The starting design is a 70-residue helical minibinder that lays its second and third helices against urease accessory protein UreE from Oceanobacillus.

Target: MIIERVITNIEQMSQEEIERRHKEKVYLESDDLMKRIQRVTTDHGKELGIRLKETRDLVAGDVLFMDENNMIIVDVLMDDLLIISPKSITEMGIIAHQLGNRHLPAQFEGNDMLVQYDYLVAELLDELQIPYRREDRKVKQGFRHIGHSHD

Starting design: QNFFDEFEEFFKKGKEDYYNYYYYYFYEYFKQFYEEQKKKGKSDEEIEKEASKLFKEFYKVFQELHKQDQ

Here is the predicted structure of the unmutated complex.
């Protein structure tokens, strides 16, 4: 089976539509969410080819297949994260400066910044006295690196 | 008038990857902020007013950091 598009996301579906269908999962590492072309195996052992025609990343909850009774859904494996909770927009700017110097991708949940665990970043946050915690967590989208153009 | 366009253009003109990441962090923060405020039922006008206030604070931090890098 070749998947050429994402049909929808479970966040766009009613609870009834989700609950009435059998759910088959594709478990991906967060770094694999950015791969538009890949071979994957579902939790039922079904092999799928993903070859998205659209320029987009996969996200958690993306529906790859759906009929009346069944759906195949992207789920994301845990990441080891630093959850950084700056006390102000100014502290967030200071952290962004430091993370940008290290070319580290980040995501945001409210006023929290999420980065993949790095002990040097944790030491930096300690030095700056900026609140953070370390958690295993599923992210909704991958950590995409930015900036390098390859011509 | 469009401050975001001027800010984006500053980062694009011969900038190092650091400035691209700094712009990226701010863009992602405000994108996420906007979506959360919409989920709370706030109007676009209310969201833009608060976002403008927060953006001025971000820009001030960026100006200070840019001076240090000179």
């Amino acid at each position: 089976m070749i998947i050429e598009r994402v049909i929808t996301n479970i966040e766009q579906m009613s609870q009834e539509e989700i609950e009435r269908r059998h759910k088959e999962k594709v478990y991906l590492e967060s770094d694999d969410l950015m791969k538009r072309i890949q071979r994957v195996t579902t939790d039922h052992g079904k092999e799928l080819g993903i070859r998205l025609k659209e320029t987009r990343d996969l996200v958690a909850g993306d529906v790859l297949f759906m009929d009346e009774n069944n759906m195949i859904i992207v789920d994301v494996l845990m990441d080891d994260l630093l959850i950084i909770s700056p006390k102000s927009i100014t502290e967030m700017g200071i952290i962004a400066h430091q993370l940008g110097n290290r070319h580290l991708p980040a995501q945001f949940e409210g006023n929290d910044m999420l980065v993949q665990y790095d002990y040097l970043v944790a030491e930096l946050l300690d030095e700056l006295q900026i609140p953070y915690r370390r958690e295993d967590r599923k992210v909704k989208q991958g950590f995409r690196h930015i900036g390098h153009s390859h011509d | 008038q469009n401050f975001f366009d001027e800010f984006e253009e500053f980062f694009k003109k011969g900038k190092e990857d650091y400035y691209n990441y700094y712009y990226y962090y701010f863009y992602e923060y405000f994108k996420q902020f906007y979506e959360e405020q919409k989920k709370k039922g706030k109007s676009d006008e209310e969201i833009e007013k608060e976002a403008s206030k927060l953006f001025k604070e971000f820009y001030k931090v960026f100006q200070e950091l840019h001076k240090q890098d000179q």

All structures and binding effects here are computed, not measured. Binder helix 2 presents a row of tyrosines to the target helix bearing Met92, Ala96 and His97 and to the strand bearing Phe108. Helix 3 covers target Ile89, Thr90 and Gly93 and reaches His97. Throughout, cited residues numbered above 70 are the target's, and the rest are the binder's.

With Y29F and L54M in place, the first candidate is predicted to outperform the starting design, and it becomes the running best. Phe29 gives up tyrosine's hydrogen bond to Asn111 but stays against Ile89, Met92 and Phe108, a nonpolar patch that plausibly suits a plain ring. Met54 keeps leucine's contact with Ile89, while Tyr22 and Glu57 gain hydrogen bonds to the Gly93 backbone and Thr90, respectively. Neither mutation can be credited alone.

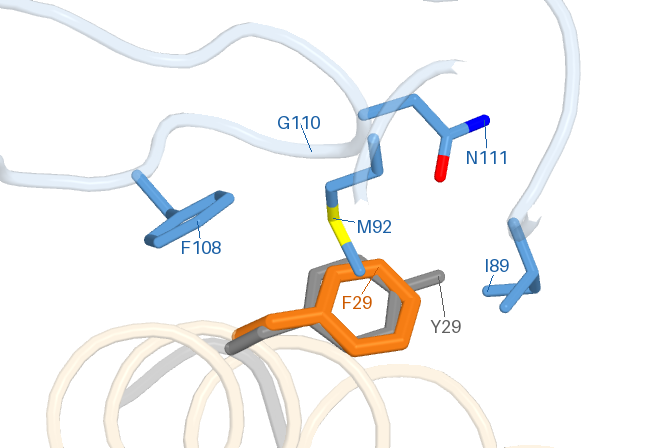
Y29F near Ile89, Met92, Phe108 and Asn111, with the old side chain gray, the new one orange and target residues blue. Only one of the repeated predictions is pictured each time, with dashes for its possible hydrogen bonds; the description keeps to bonds found in a majority of the models.

Against the target, K31E with V61I makes for a far worse predicted binder, with no reliable placement. Lys31 has no stable target contact, while Val61 lies against Thr90, Gly93 and Ile94. These contacts do not explain why a charge reversal and one added carbon cost so much.

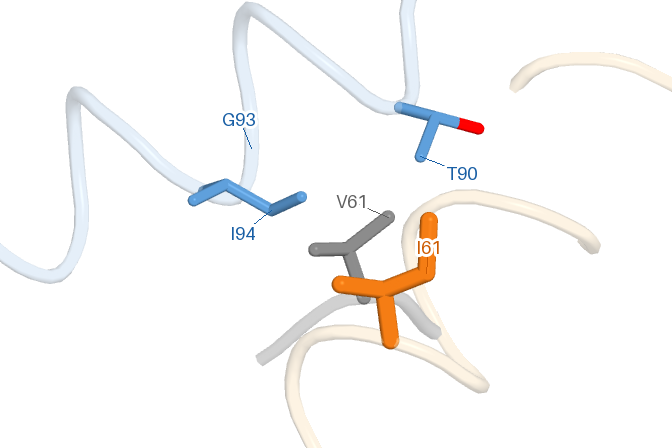
V61I beside target Thr90, Gly93 and Ile94.

The K12Y, D17L and E28I candidate is set against the running best, and its predicted binding is far inferior. Of the original residues, only Glu28 consistently meets the target, at Phe108. Replacing three charges with hydrophobic groups may disturb the binder's surface, but no dependable complex emerges to show how.

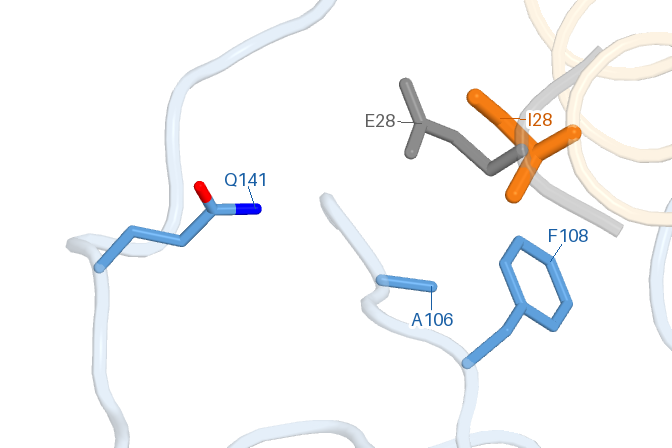
E28I beside target Ala106, Phe108 and Gln141.

For Y24Q, Y25M and F58L, the prediction is an improvement, and all three are carried forward. Gln24 lets go of Pro105, Ala106 and Ile146. Met25 retains Ala96, Ala106 and Phe108 without tyrosine's backbone hydrogen bonds, and Leu58 keeps only Ile89. Meanwhile Phe26 comes onto Met92 and Ala96, previously covered by Phe58, suggesting that smaller neighbours let this ring settle in.

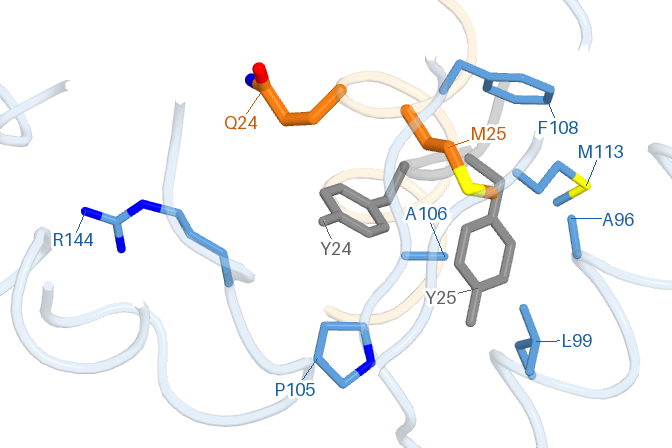
Y25M and Y24Q near target Ala96, Pro105, Ala106 and Phe108.

With F4Q and V61I in place, the binder is expected to roughly match the running best, which is retained. Position 4 on helix 1 stays out of the interface, and Ile61 meets Thr90 and Gly93 just as valine does, its extra carbon finding no new partner.

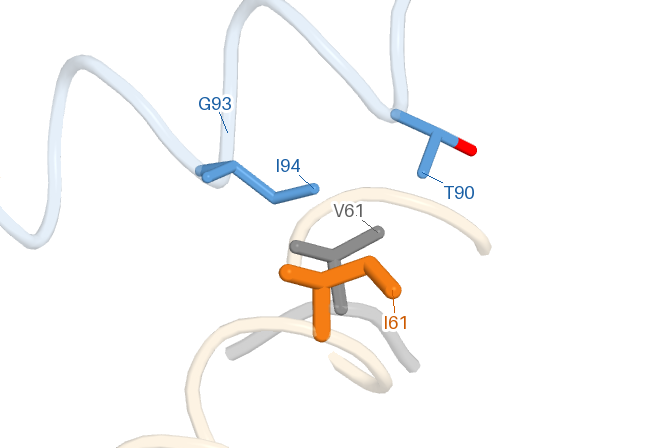
V61I near target Thr90, Gly93 and Ile94.

E28V with F29W makes for a much poorer binder in the prediction, without a credible docked position. Glu28 only grazes Gln141, whereas Phe29 sits against Ile89, Met92 and Phe108. Tryptophan may be too bulky there, although valine, a poor helix former, could also contribute.

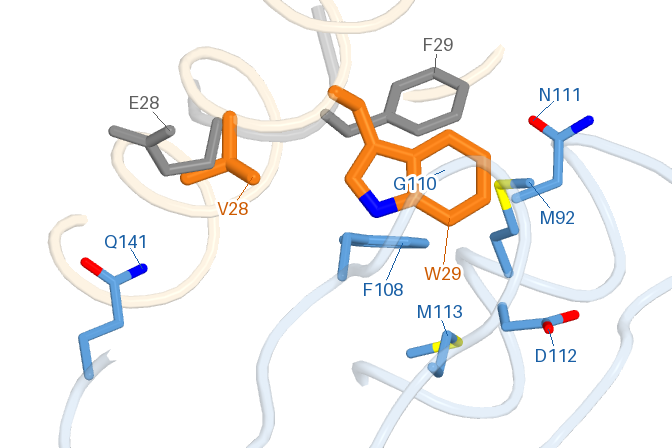
F29W and E28V overlaid on the earlier pose, near target Met92, Phe108 and Gln141.

Set against the running best, the Q32S and L65Y candidate shows inferior computed binding. Gln32 hydrogen-bonds to the backbone of Phe108 and Gly110, which serine appears too short to reach. Tyr65 keeps leucine's contact with His97 but loses Ile94. New packing by Met54 and Val61 apparently does not compensate.

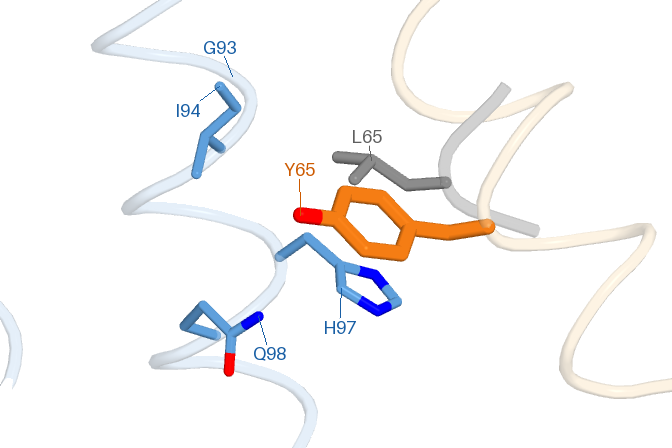
L65Y beside target Ile94 and His97.

For F29N and Q32M, the prediction is a large regression, with the binding geometry unresolved. Asparagine offers a small polar group to the nonpolar patch under Phe29, and methionine lacks the amide that ties Gln32 to the target backbone. Either loss could matter.

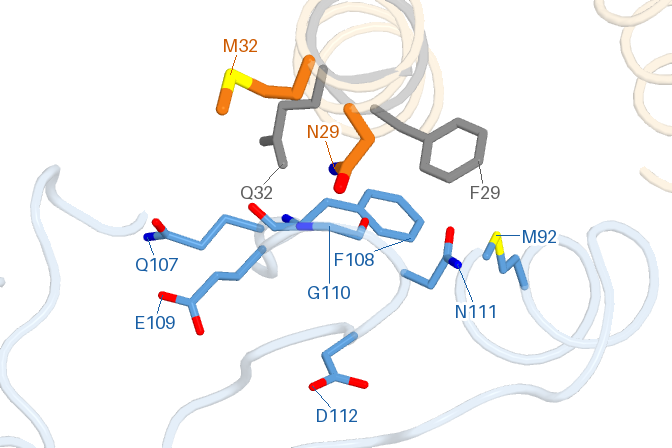
F29N and Q32M overlaid on the earlier pose, near target Met92, Phe108 and Gly110.

With F29Y, Q32N and L58G in place, the binder is predicted to fall far below the running best and cannot be placed reliably. Tyrosine at 29 is tolerated in the starting design, so suspicion falls more on the shortened amide at 32 and on Gly58, which removes a side chain from Ile89 and may loosen helix 3.

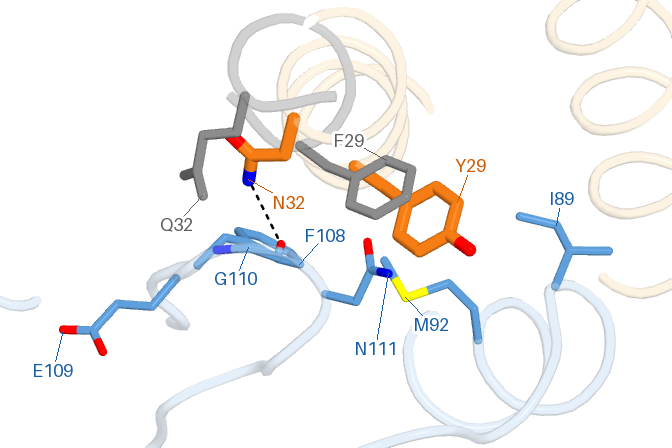
F29Y and Q32N near target Ile89, Met92, Phe108 and Gly110.

Against the target, Q32N with E57A makes for a worse modelled binder. Asn32, one carbon shorter than glutamine, loses the backbone hydrogen bonds and merely brushes Phe108. Ala57 gives up glutamate's hydrogen bond to Thr90 and most of its contact with Ile89. Both positions seem to need reach.

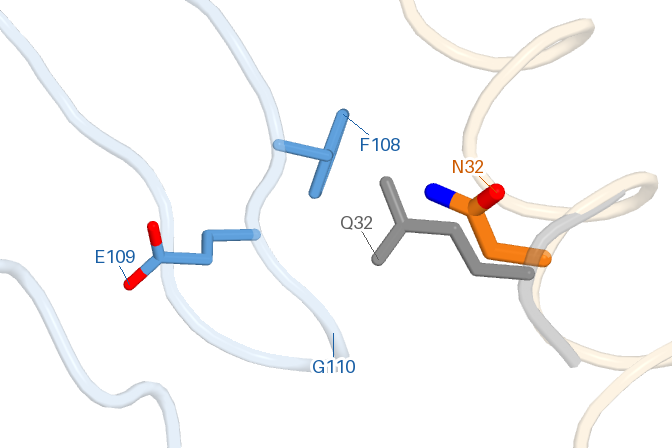
Q32N beside target Phe108, Glu109 and Gly110.

The E16R, F26Y and E57Q candidate is compared with the running best, and its predicted binding is inferior. Tyr26 keeps Ala96 but leaves Met92 and Phe108, perhaps because its hydroxyl fits poorly on that nonpolar surface. Gln57 stays on Ile89 without bonding to Thr90, and Gln32 loses its bond to Phe108. Position 16 is peripheral before and after.

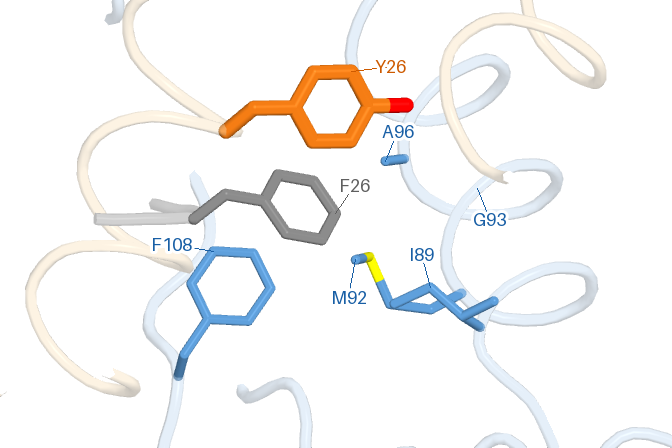
F26Y near target Met92, Ala96 and Phe108.

For E28Q and F62L, the computed result is an improvement, giving a new running best. Where Glu28 only skims Gln141, neutral Gln28 rests against Gln107 and Phe108 and hydrogen-bonds to the Phe108 backbone, possibly because an amide can donate as well as accept. Leu62 preserves phenylalanine's contact with Gly93, and Phe26 extends to Ile89. The share of each mutation is unknown.

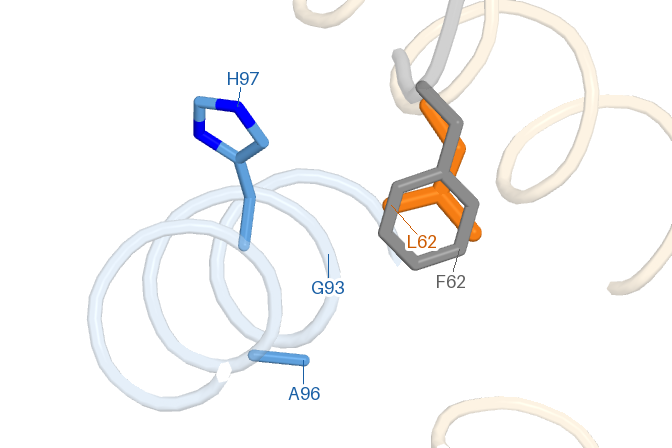
F62L beside target Gly93, Ala96 and His97.

With Q28R, F29M and L65F in place, the binder is expected to underperform the running best severely, and its position is uncertain. The mutations replace the amide at the Phe108 backbone, the ring on the Met92 patch and the leucine against Ile94 and His97, so the cause cannot be localized.

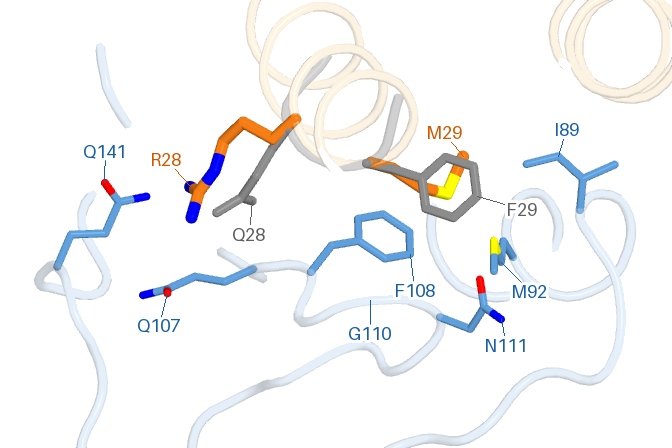
F29M and Q28R overlaid on the earlier pose, near target Met92, Gln107 and Phe108.

M25F, F26L and Q32S make for a far weaker predicted binder with no well-defined complex. Phenylalanine adds bulk where Met25 meets Ala96 and Phe108, leucine removes the ring spanning Ile89, Met92, Ala96 and Phe108, and serine probably falls short of the backbone again. A ring at 25 does not appear to offset those losses.

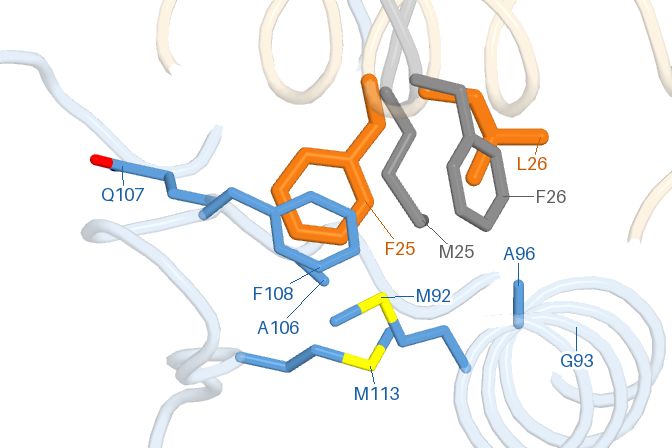
M25F and F26L overlaid on the earlier pose, near target Met92, Ala96 and Phe108.

Set against the running best, the Q28F and L62I candidate has inferior modelled binding. Phe28 cannot make glutamine's hydrogen bond and leaves Gln107 and Phe108 for a glancing contact with Gln141. Ile62, branched closer to the backbone than leucine, loses Gly93. Tyr21 gains Ala96 and Leu99, evidently without making up the difference.

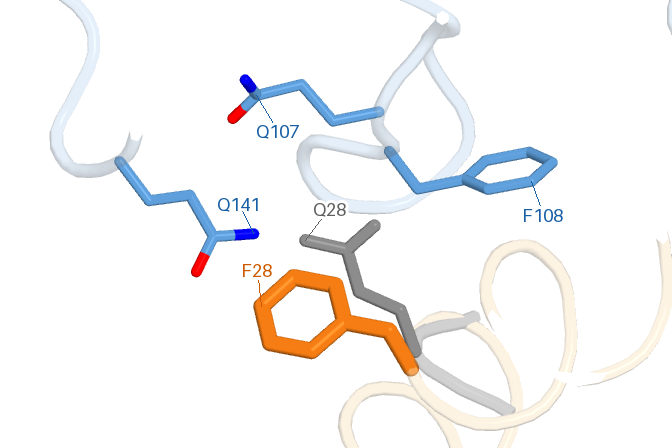
Q28F near target Gln107, Phe108 and Gln141.

For F26Q and L65N, the prediction is a steep regression that leaves no trustworthy binding mode. Polar amides replace both Phe26, central to the nonpolar patch, and Leu65, which lies on Ile94 and His97. Lost hydrophobic burial is a likely cause.

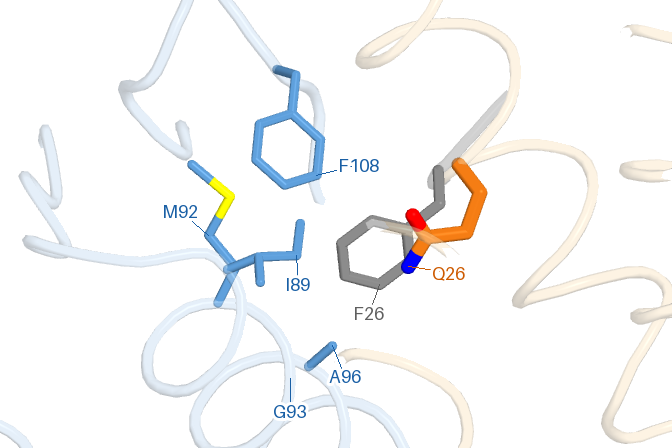
F26Q overlaid on the earlier pose, near target Ile89, Met92, Ala96 and Phe108.

With Y21F, F26Y and F29L in place, the binder is predicted to trail the running best by a wide margin, with no settled orientation. Phe21 lacks the hydroxyl that presumably bonds Tyr21 to the Leu104 backbone. Over Ile89, Met92 and Phe108, one ring acquires a polar group and the other is removed, which may spoil their joint fit.

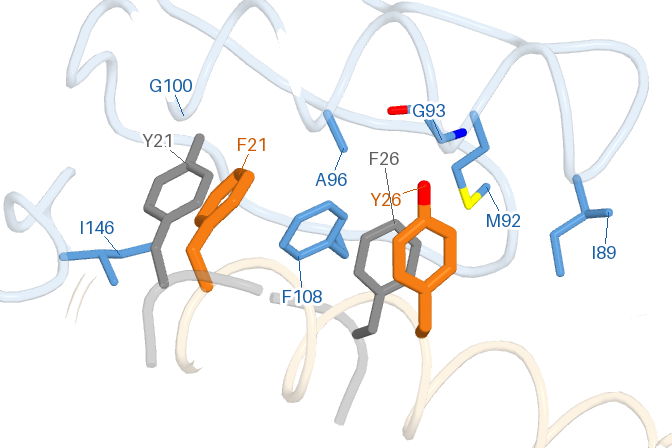
F26Y and Y21F near target Met92, Ala96, Gly100 and Phe108.

Against the target, F7M, K31E and V61I make for a better predicted binder, which becomes the running best. Positions 7 and 31 have no lasting target contact before or after, Ile61 meets Thr90 as valine does, and Tyr21 gains Leu99. The contacts explain little here. K31E and V61I fare very poorly in the earlier background, so their effect may depend on Met7 or the intervening mutations.

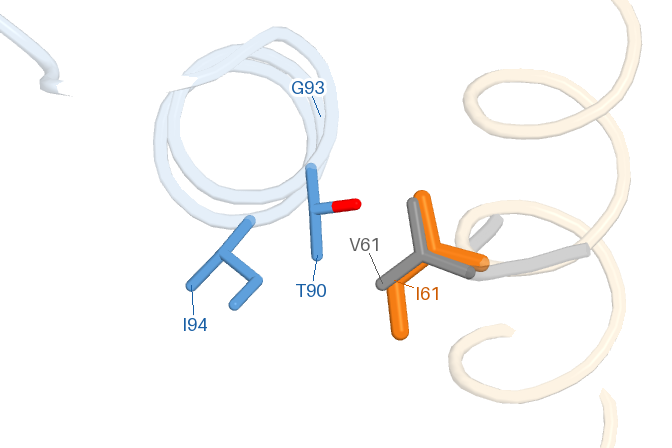
V61I alongside target Thr90, Gly93 and Ile94.

The K13E, F26L and D44E candidate is set against the running best, and its computed binding is far inferior. Positions 13 and 44 stay outside the interface, while Leu26 loses all of phenylalanine's contacts. Phe29 and Glu57 also leave Ile89, although Tyr18 gains His97. The missing ring is the likeliest cause, but it is not tested alone.

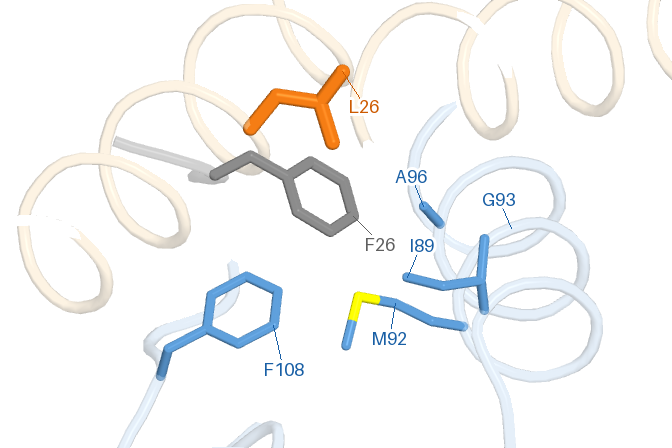
F26L near target Ile89, Met92, Ala96 and Phe108.

The best design overall carries F7M, Y24Q, Y25M, E28Q, Y29F, K31E, L54M, F58L, V61I and F62L. It is predicted to bind far better than the starting design, through a confidently modelled interface.

Final design: QNFFDEMEEFFKKGKEDYYNYYYQMFYQFFEQFYEEQKKKGKSDEEIEKEASKMFKELYKILQELHKQDQ

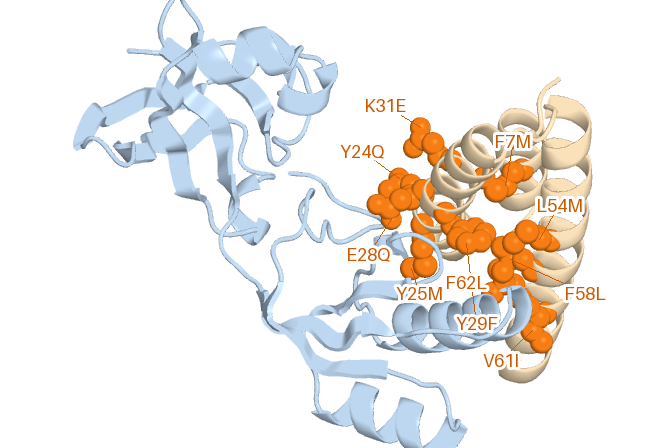
The final complex, with the target pale blue, the binder pale orange and side chains that differ from the start as orange spheres.

The predictions favor phenylalanines at binder positions 26 and 29, together covering target Ile89, Met92, Ala96 and Phe108. Every candidate that replaces either one fares worse, though always alongside other mutations. They also favor glutamines at 28 and 32, long enough to hydrogen-bond to the target backbone around Phe108 and Gly110, and tyrosine at 21 for the Leu104 backbone.

Around this centre, the preferred designs use methionine at 25 and leucine at 58 and 62 in place of aromatic rings, with Met54 and Glu57 against Ile89 and Leu65 against Ile94 and His97. The predictions argue against polar or smaller side chains at 26 and 29, tryptophan at 29, hydrophobic residues at 28 and shortened side chains at 32.